Reshaping a minibinder against an archaeal ester cyclase

A tryptophan in a loop, just ahead of a helix rich in hydrophobic side chains, marked the binding site on this target, an ester cyclase from Archaea. The binder was a 63-residue minibinder. All structures here were computed, and every statement about binding is a prediction drawn from a modelled interface rather than a measurement.

Target sequence: MIDSVERKIFSLIDENKAIGRKMMEAVNKQDLDALDDLLVPEYMNKQLKLQSREDLKEILRRQYKGMPDVHRTLEDIIADENSVWIKVTITGTHTGEYRGIAPTGKKYVMEAVPHYRIVDGKIVEGWSVWNPLDLFKQLGVIEYNGFPDEIIQPI

Starting binder sequence: GLSPKEFKIFLYLIDNAKNEEMAELVIEAFAFASFYVDPDDPRDREFLEKAQAKLKKLKEEKQ

The binder's first helix lay against target Leu133, Phe136 and Ile142. Its second helix ran from the target loop spanning Tyr98 to Ile101 across to Pro132, Gln47, Leu48 and that tryptophan, Trp130. A script chose the swaps, applying them each time to the best binder so far, called the current lead.

The first design, Lys5→Gln + Leu25→Phe, was predicted to enhance affinity greatly. In the second helix, binder Leu25 had rested against target Tyr98, Arg99 and Phe136. The phenylalanine kept those partners and also reached Ile101 and Trp130, suggesting that a broad, flat ring filled this largely aromatic hollow more completely. Nearby, binder Met22 gained contact with target Gly100, while binder Phe35 left target Trp127. In the first helix, binder Lys5 had only grazed target Asp149, and glutamine found no lasting partner. Position 25 was thus the likelier source of the gain, though neither swap was tested alone. Both were carried forward.

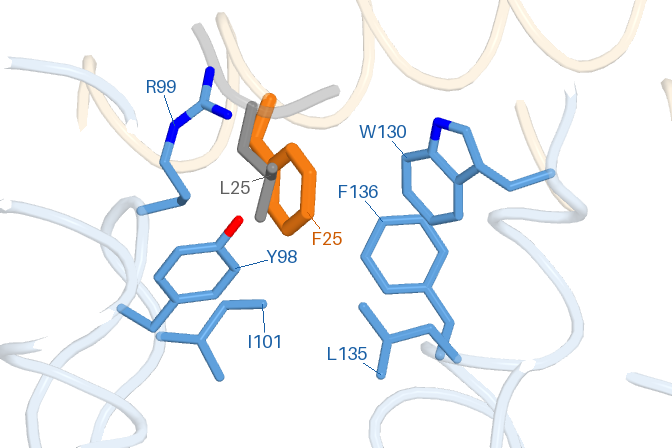
Leu25→Phe among target Tyr98, Arg99, Ile101, Trp130 and Phe136, with the old side chain gray, the new one orange and target residues blue. These views use one predicted model apiece and draw its polar contacts as dashes; the text goes by what most predictions agree on, which may be fewer bonds.

Relative to the current lead, Leu13→Ile + Phe25→Asp made a far poorer predicted binder. No reliable bound arrangement emerged, so there were no new contacts to inspect. Binder Leu13 had touched target Phe136 and Ile142, and isoleucine was a fairly mild substitute. Burying a carboxylate in place of the ring seemed the costlier change, since it would have to shed its water.

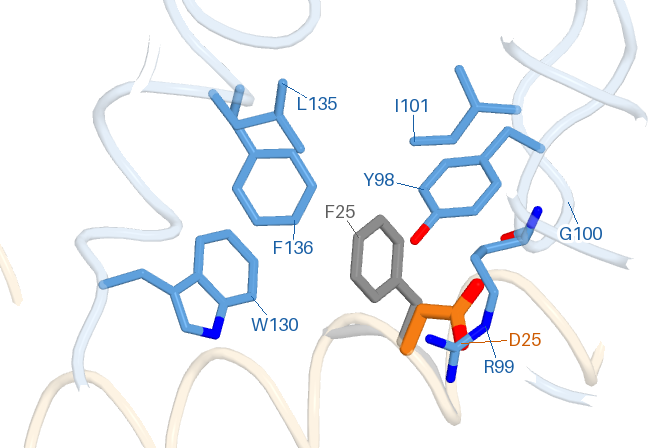
Phe25→Asp, laid onto the earlier design's pose, beside target Tyr98, Ile101, Trp130 and Phe136.

With Phe32→Ile + Ala33→Asn, the binder appeared in the model to bind more tightly. Late in the second helix, binder Ile32 retained the phenylalanine's contacts with target Gln47, Trp130 and Pro132 but gave up Leu48. Binder Ala33 had simply touched target Pro132, whereas asparagine also formed hydrogen bonds to target Asn131 and the backbone of Leu133. Those bonds plausibly helped, though the swaps were not separated. Binder Tyr12 also picked up target Ile151. This design became the current lead.

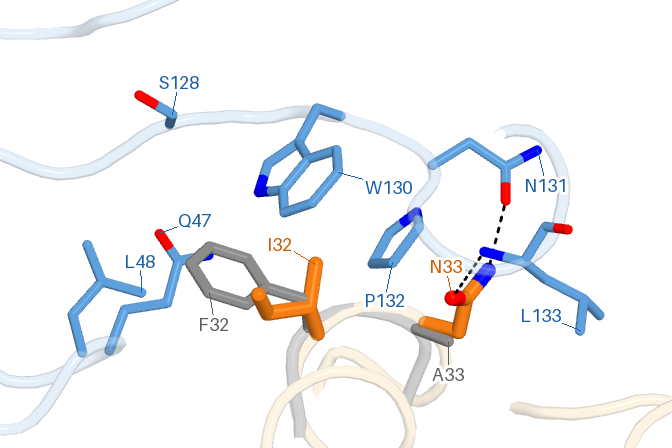
Phe32→Ile + Ala33→Asn with target Gln47, Leu48, Trp130, Asn131, Pro132 and Leu133.

Glu21→Asp was computed to be roughly neutral for affinity and was not kept. Early in the second helix, binder Glu21 had leaned on target Arg99 and Gly100, near the like charge of target Glu97. The shorter aspartate lost that packing and stayed close to Glu97. New contacts between the binder's first helix and target Pro148, Ile151 and Gln153 may have offset the loss.

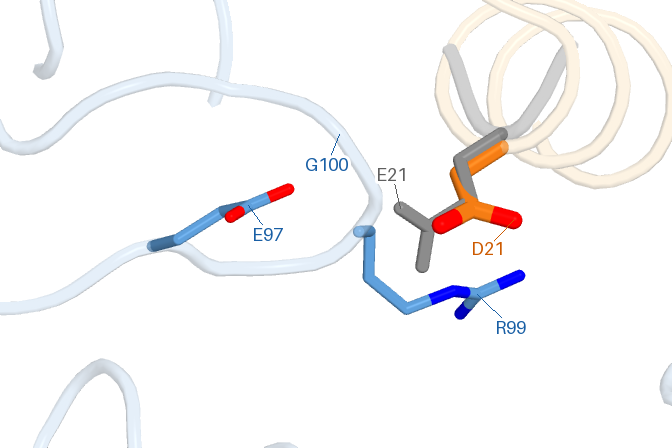
Glu21→Asp near target Glu97, Arg99 and Gly100.

Phe25→Asn + Ala29→Leu gave a much poorer predicted binder than the current lead, one that could not be placed reliably on the target. Binder Ala29 had sat against target Pro132 and Phe136. A leucine might have crowded that spot, while a small polar amide was an unlikely substitute for the ring at position 25.

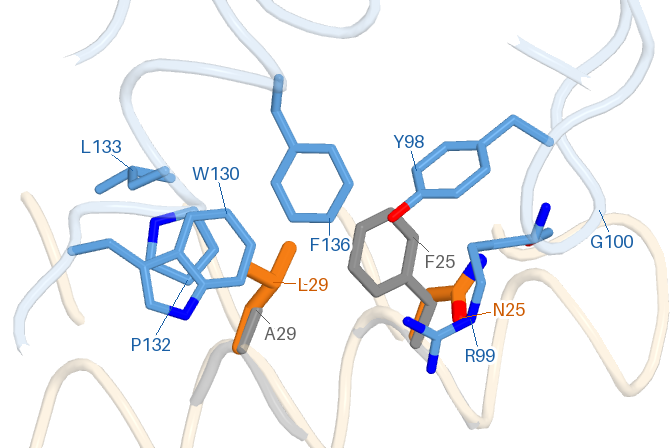
Phe25→Asn + Ala29→Leu, overlaid on the earlier pose, with target Tyr98, Trp130, Pro132 and Phe136.

With Glu21→Leu, the binder was expected to bind far less tightly, and no convincing complex formed. Removing an acid near target Glu97 might have looked helpful, and aspartate had lost the packing on target Arg99 and Gly100 without evident harm. The contacts did not explain this result, though the position may have needed a polar or acidic side chain.

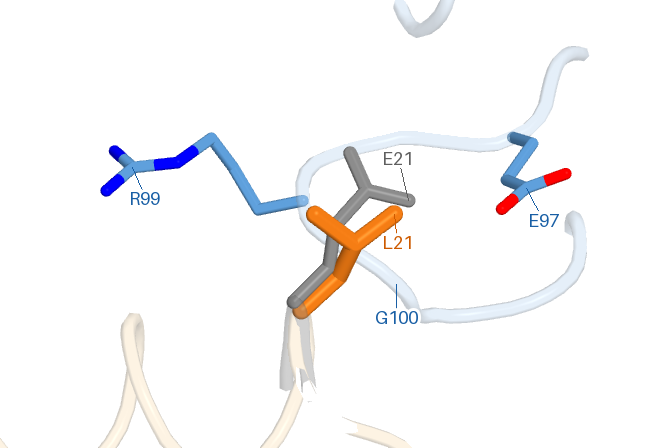
Glu21→Leu, placed on the earlier pose, beside target Glu97, Arg99 and Gly100.

Phe25→Val sharply reduced predicted affinity and left the binder's placement uncertain. Because this swap came alone, it showed that hydrophobic character was not sufficient here. Short, branched valine probably could not span the space among target Tyr98, Ile101, Trp130 and Phe136, and it is also less comfortable in a helix.

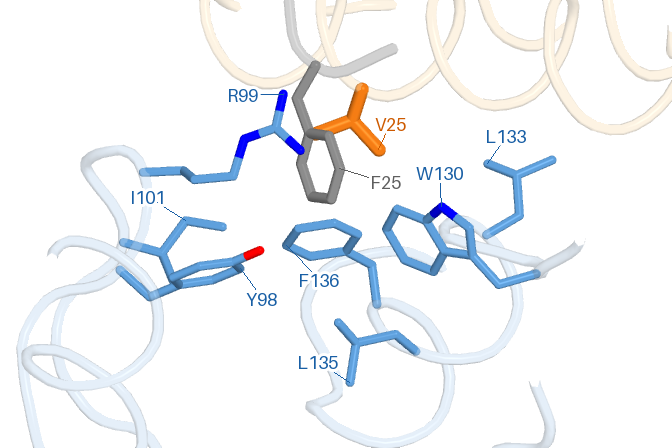
Phe25→Val among target Tyr98, Arg99, Ile101, Trp130 and Phe136.

Compared with the current lead, Ile9→Asp made a better predicted binder. In the first helix, binder Ile9 had touched target Ile142 and Tyr144. Aspartate lay against target Leu133 and Ile142, formed a salt bridge with Lys137 and made a hydrogen bond to Asn145, although binder Tyr12 lost target Ile151. The position seemed to lie at the rim of the hydrophobic patch, where a carboxylate could use polar partners that isoleucine could not. The swap joined the current lead.

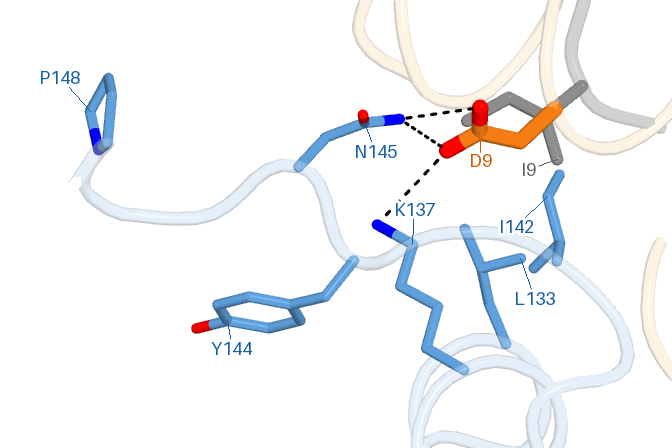
Ile9→Asp with target Leu133, Lys137, Ile142, Tyr144 and Asn145.

With Met22→Glu + Phe25→Lys, modelled binding appeared far weaker, with no dependable bound structure. Binder Met22 had covered target Gly100 and Ile101 while its backbone made a hydrogen bond to that of target Arg99. Both swaps put charges where nonpolar side chains had met this loop, so either could have been responsible.

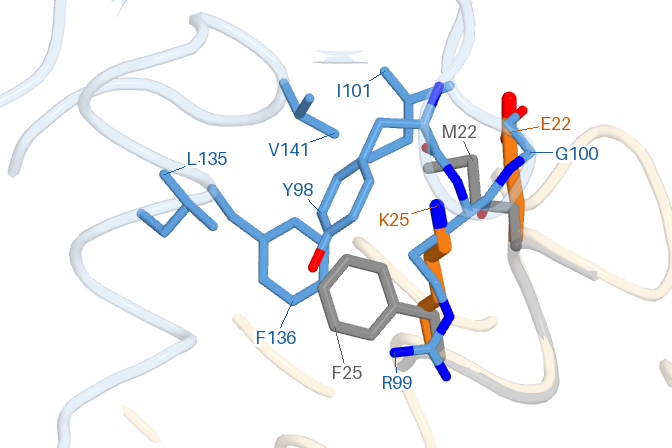
Met22→Glu + Phe25→Lys, superimposed on the earlier pose, near target Tyr98, Arg99, Gly100, Ile101 and Phe136.

Glu21→Leu + Glu28→Ile lowered computed affinity by a wide margin. Binder Leu21 touched target Gly100 but no longer Arg99. Binder Ile28 kept the glutamate's contact with target Leu48 but lost its salt bridge to Arg99. Leaving that arginine without its acidic partner may have hurt, but Glu21→Leu had already been damaging alone, so the bridge's worth remained unknown.

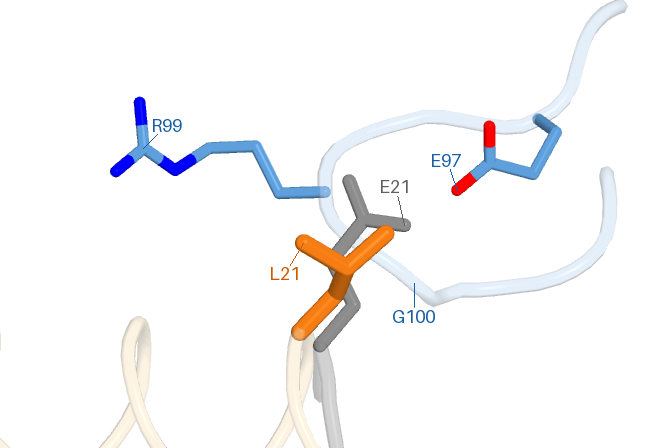
Glu21→Leu with target Glu97, Arg99 and Gly100.

Lys8→Arg produced a predicted binder about equivalent to the current lead and was not adopted. Neither side chain at this first-helix position held a lasting contact with the target, and the positive charge was preserved.

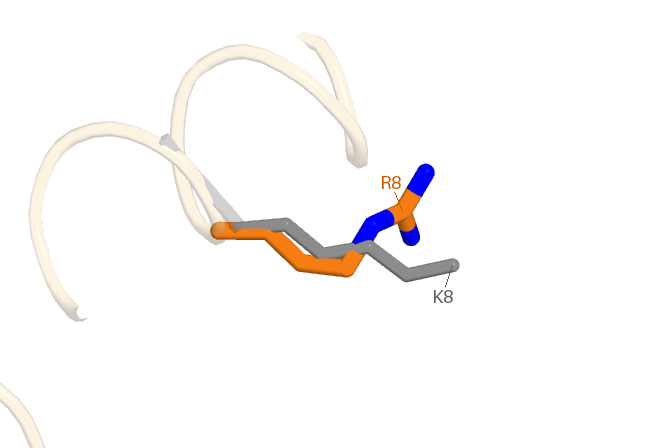
Lys8→Arg, with no target residue close enough to be drawn.

With Phe25→Trp + Asn33→Met, the binder was predicted to hold the target much less tightly. Binder Trp25 kept most of the ring's neighbours but exchanged target Trp130 for Leu135. Binder Met33 lay along target Asn131, Pro132 and Leu133 without the asparagine's hydrogen bonds. An oversized ring, the missing bonds or both could have explained the drop.

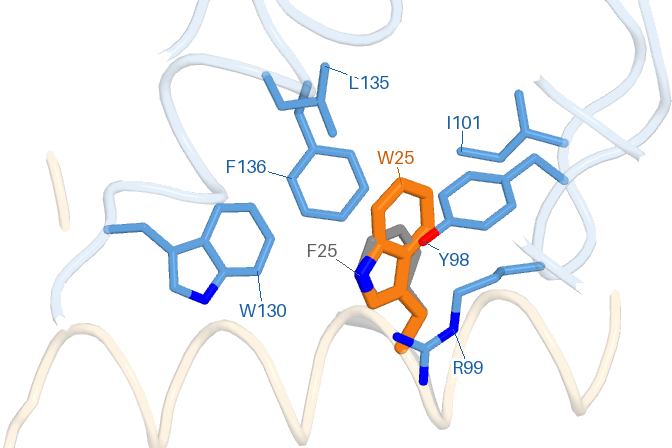
Phe25→Trp among target Tyr98, Ile101, Trp130, Leu135 and Phe136.

Ala29→Ser was about neutral for modelled affinity, and the current lead kept its alanine. Serine touched the same target residues, Pro132 and Phe136, suggesting room for a small hydroxyl group but no advantage in having one.

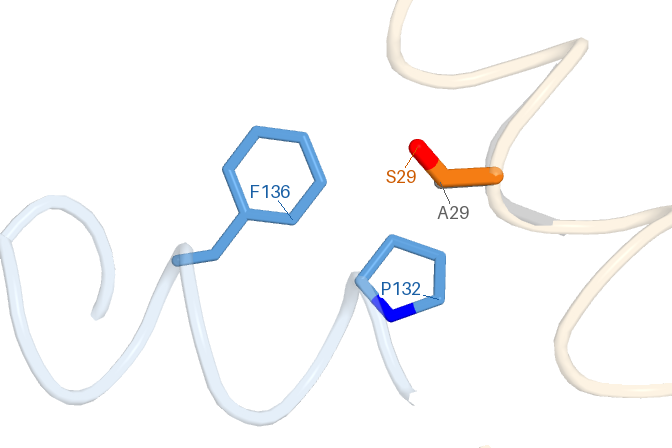
Ala29→Ser against target Pro132 and Phe136.

Set against the current lead, Ala29→Leu made a far poorer predicted binder. Leucine added target Trp130 to the alanine's contacts, and binder Asp9 gained a hydrogen bond to target Tyr144. However, binder Ile32 lost target Trp130 and Pro132, and binder Asn33 lost its bond to target Asn131. The extra bulk seemed to prop the next turn of the helix away from the surface.

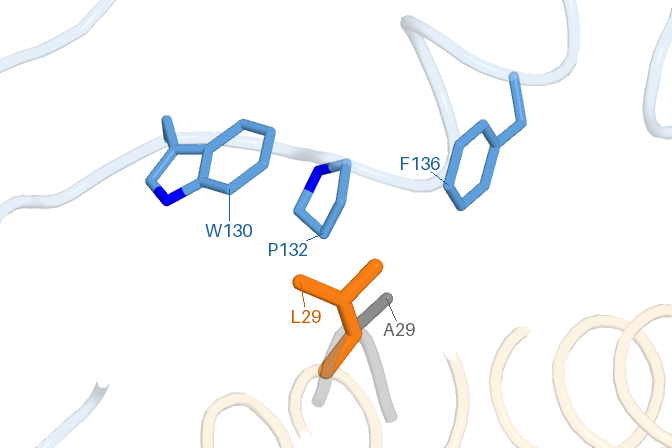
Ala29→Leu against target Trp130, Pro132 and Phe136.

With Leu13→Met + Asn33→Phe, binding appeared much looser in the model. Binder Met13 retained target Phe136 and Ile142 and added Val141, while binder Asn19 lost its packing against target Gly100. Binder Phe33 touched target Asn131, Pro132 and Leu133, but its ring could not replace the amide's hydrogen bonds. That echoed the Met33 design, although a second swap again prevented firm attribution.

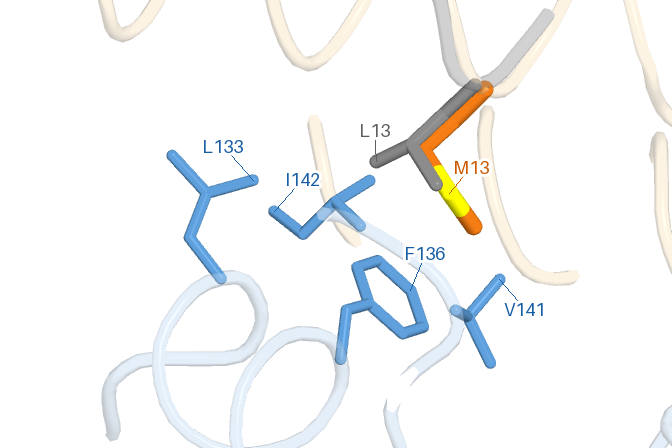
Leu13→Met beside target Leu133, Phe136, Val141 and Ile142.

Ala29→Ile caused a large fall in predicted affinity. Isoleucine met target Pro132 and Phe136 just as alanine had, so the contacts offered no explanation. Taken with the serine and leucine results, it pointed to a size limit at this position.

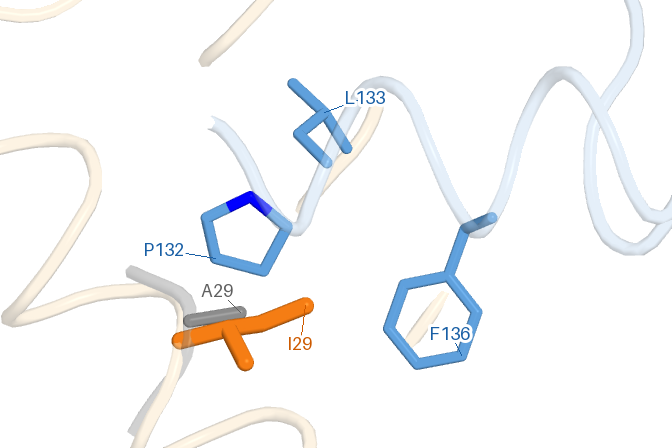
Ala29→Ile near target Pro132, Leu133 and Phe136.

Phe25→Lys + Asn33→Ala was computed to give a far poorer binder than the current lead, with no trustworthy placement on the target. Alanine could not reproduce the asparagine's bonds to target Asn131 and Leu133, but early designs had docked with it. Suspicion therefore fell mainly on the charged lysine in the aromatic hollow.

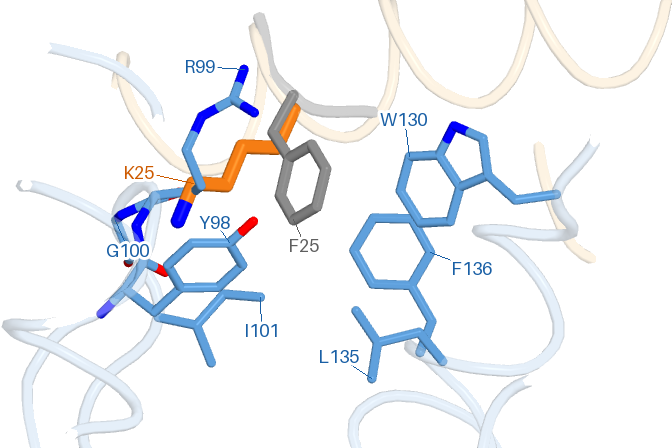
Phe25→Lys, laid onto the earlier pose, among target Tyr98, Arg99, Ile101, Trp130 and Phe136.

With Asn33→Gln + Phe35→Gly, the binder was expected to bind about as tightly, and neither swap was kept. Binder Gln33 preserved the hydrogen bonds to target Asn131 and the Leu133 backbone, while resting on Leu133 instead of Pro132. This suggested that the amide mattered more than its exact reach. Binder position 35, in a loop, had no persistent target contact before or after.

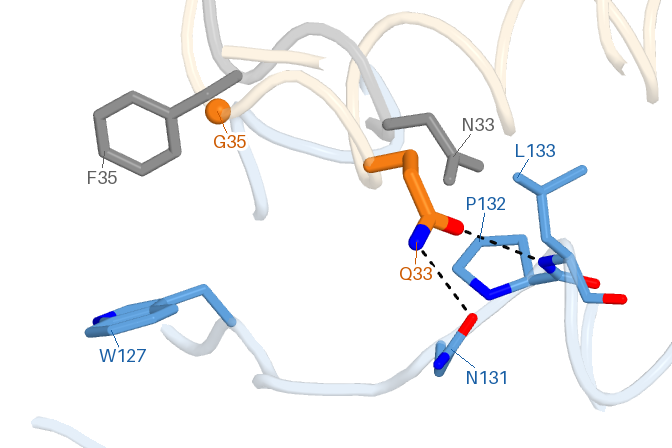
Asn33→Gln + Phe35→Gly with target Trp127, Asn131, Pro132 and Leu133.

The best design overall carried Lys5→Gln + Ile9→Asp + Leu25→Phe + Phe32→Ile + Ala33→Asn. It was predicted to bind far better than the starting binder, and its interface was modelled with confidence.

Final binder sequence: GLSPQEFKDFLYLIDNAKNEEMAEFVIEAFAINSFYVDPDDPRDREFLEKAQAKLKKLKEEKQ

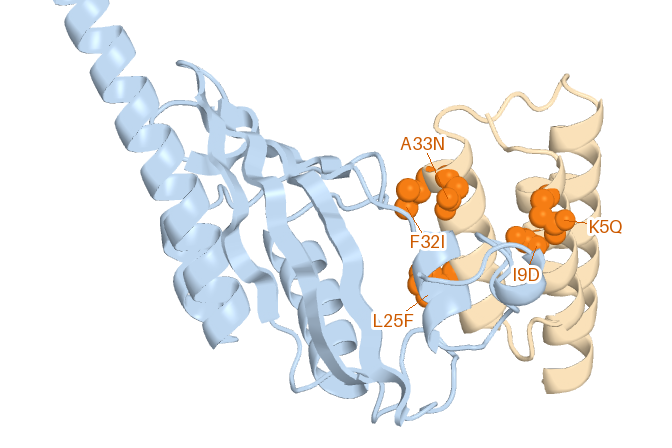
The whole final complex, with the target pale blue, the binder pale orange and the side chains that differ from the start as orange spheres.

The predictions favored an interface built along one face of the binder's second helix. Phenylalanine fared best at position 25, among target Tyr98, Arg99, Ile101, Trp130 and Phe136. Position 29 suited a small residue, alanine or serine, against target Pro132 and Phe136. Position 33 appeared to suit an amide bonding to target Asn131 and the Leu133 backbone, beside a hydrophobic residue at binder position 32. In the first helix, aspartate at position 9 was favored next to target Lys137 and Asn145. Binder Leu13 and Met22 supplied nonpolar packing, and binder Glu28 paired with target Arg99, though none of these was tested alone.

The predictions argued most clearly against valine at binder position 25, bulky residues at 29 and leucine at 21, where either acid was acceptable. On the less direct evidence of paired swaps, they also favored keeping charged residues, asparagine and tryptophan out of position 25, and large nonpolar side chains out of position 33.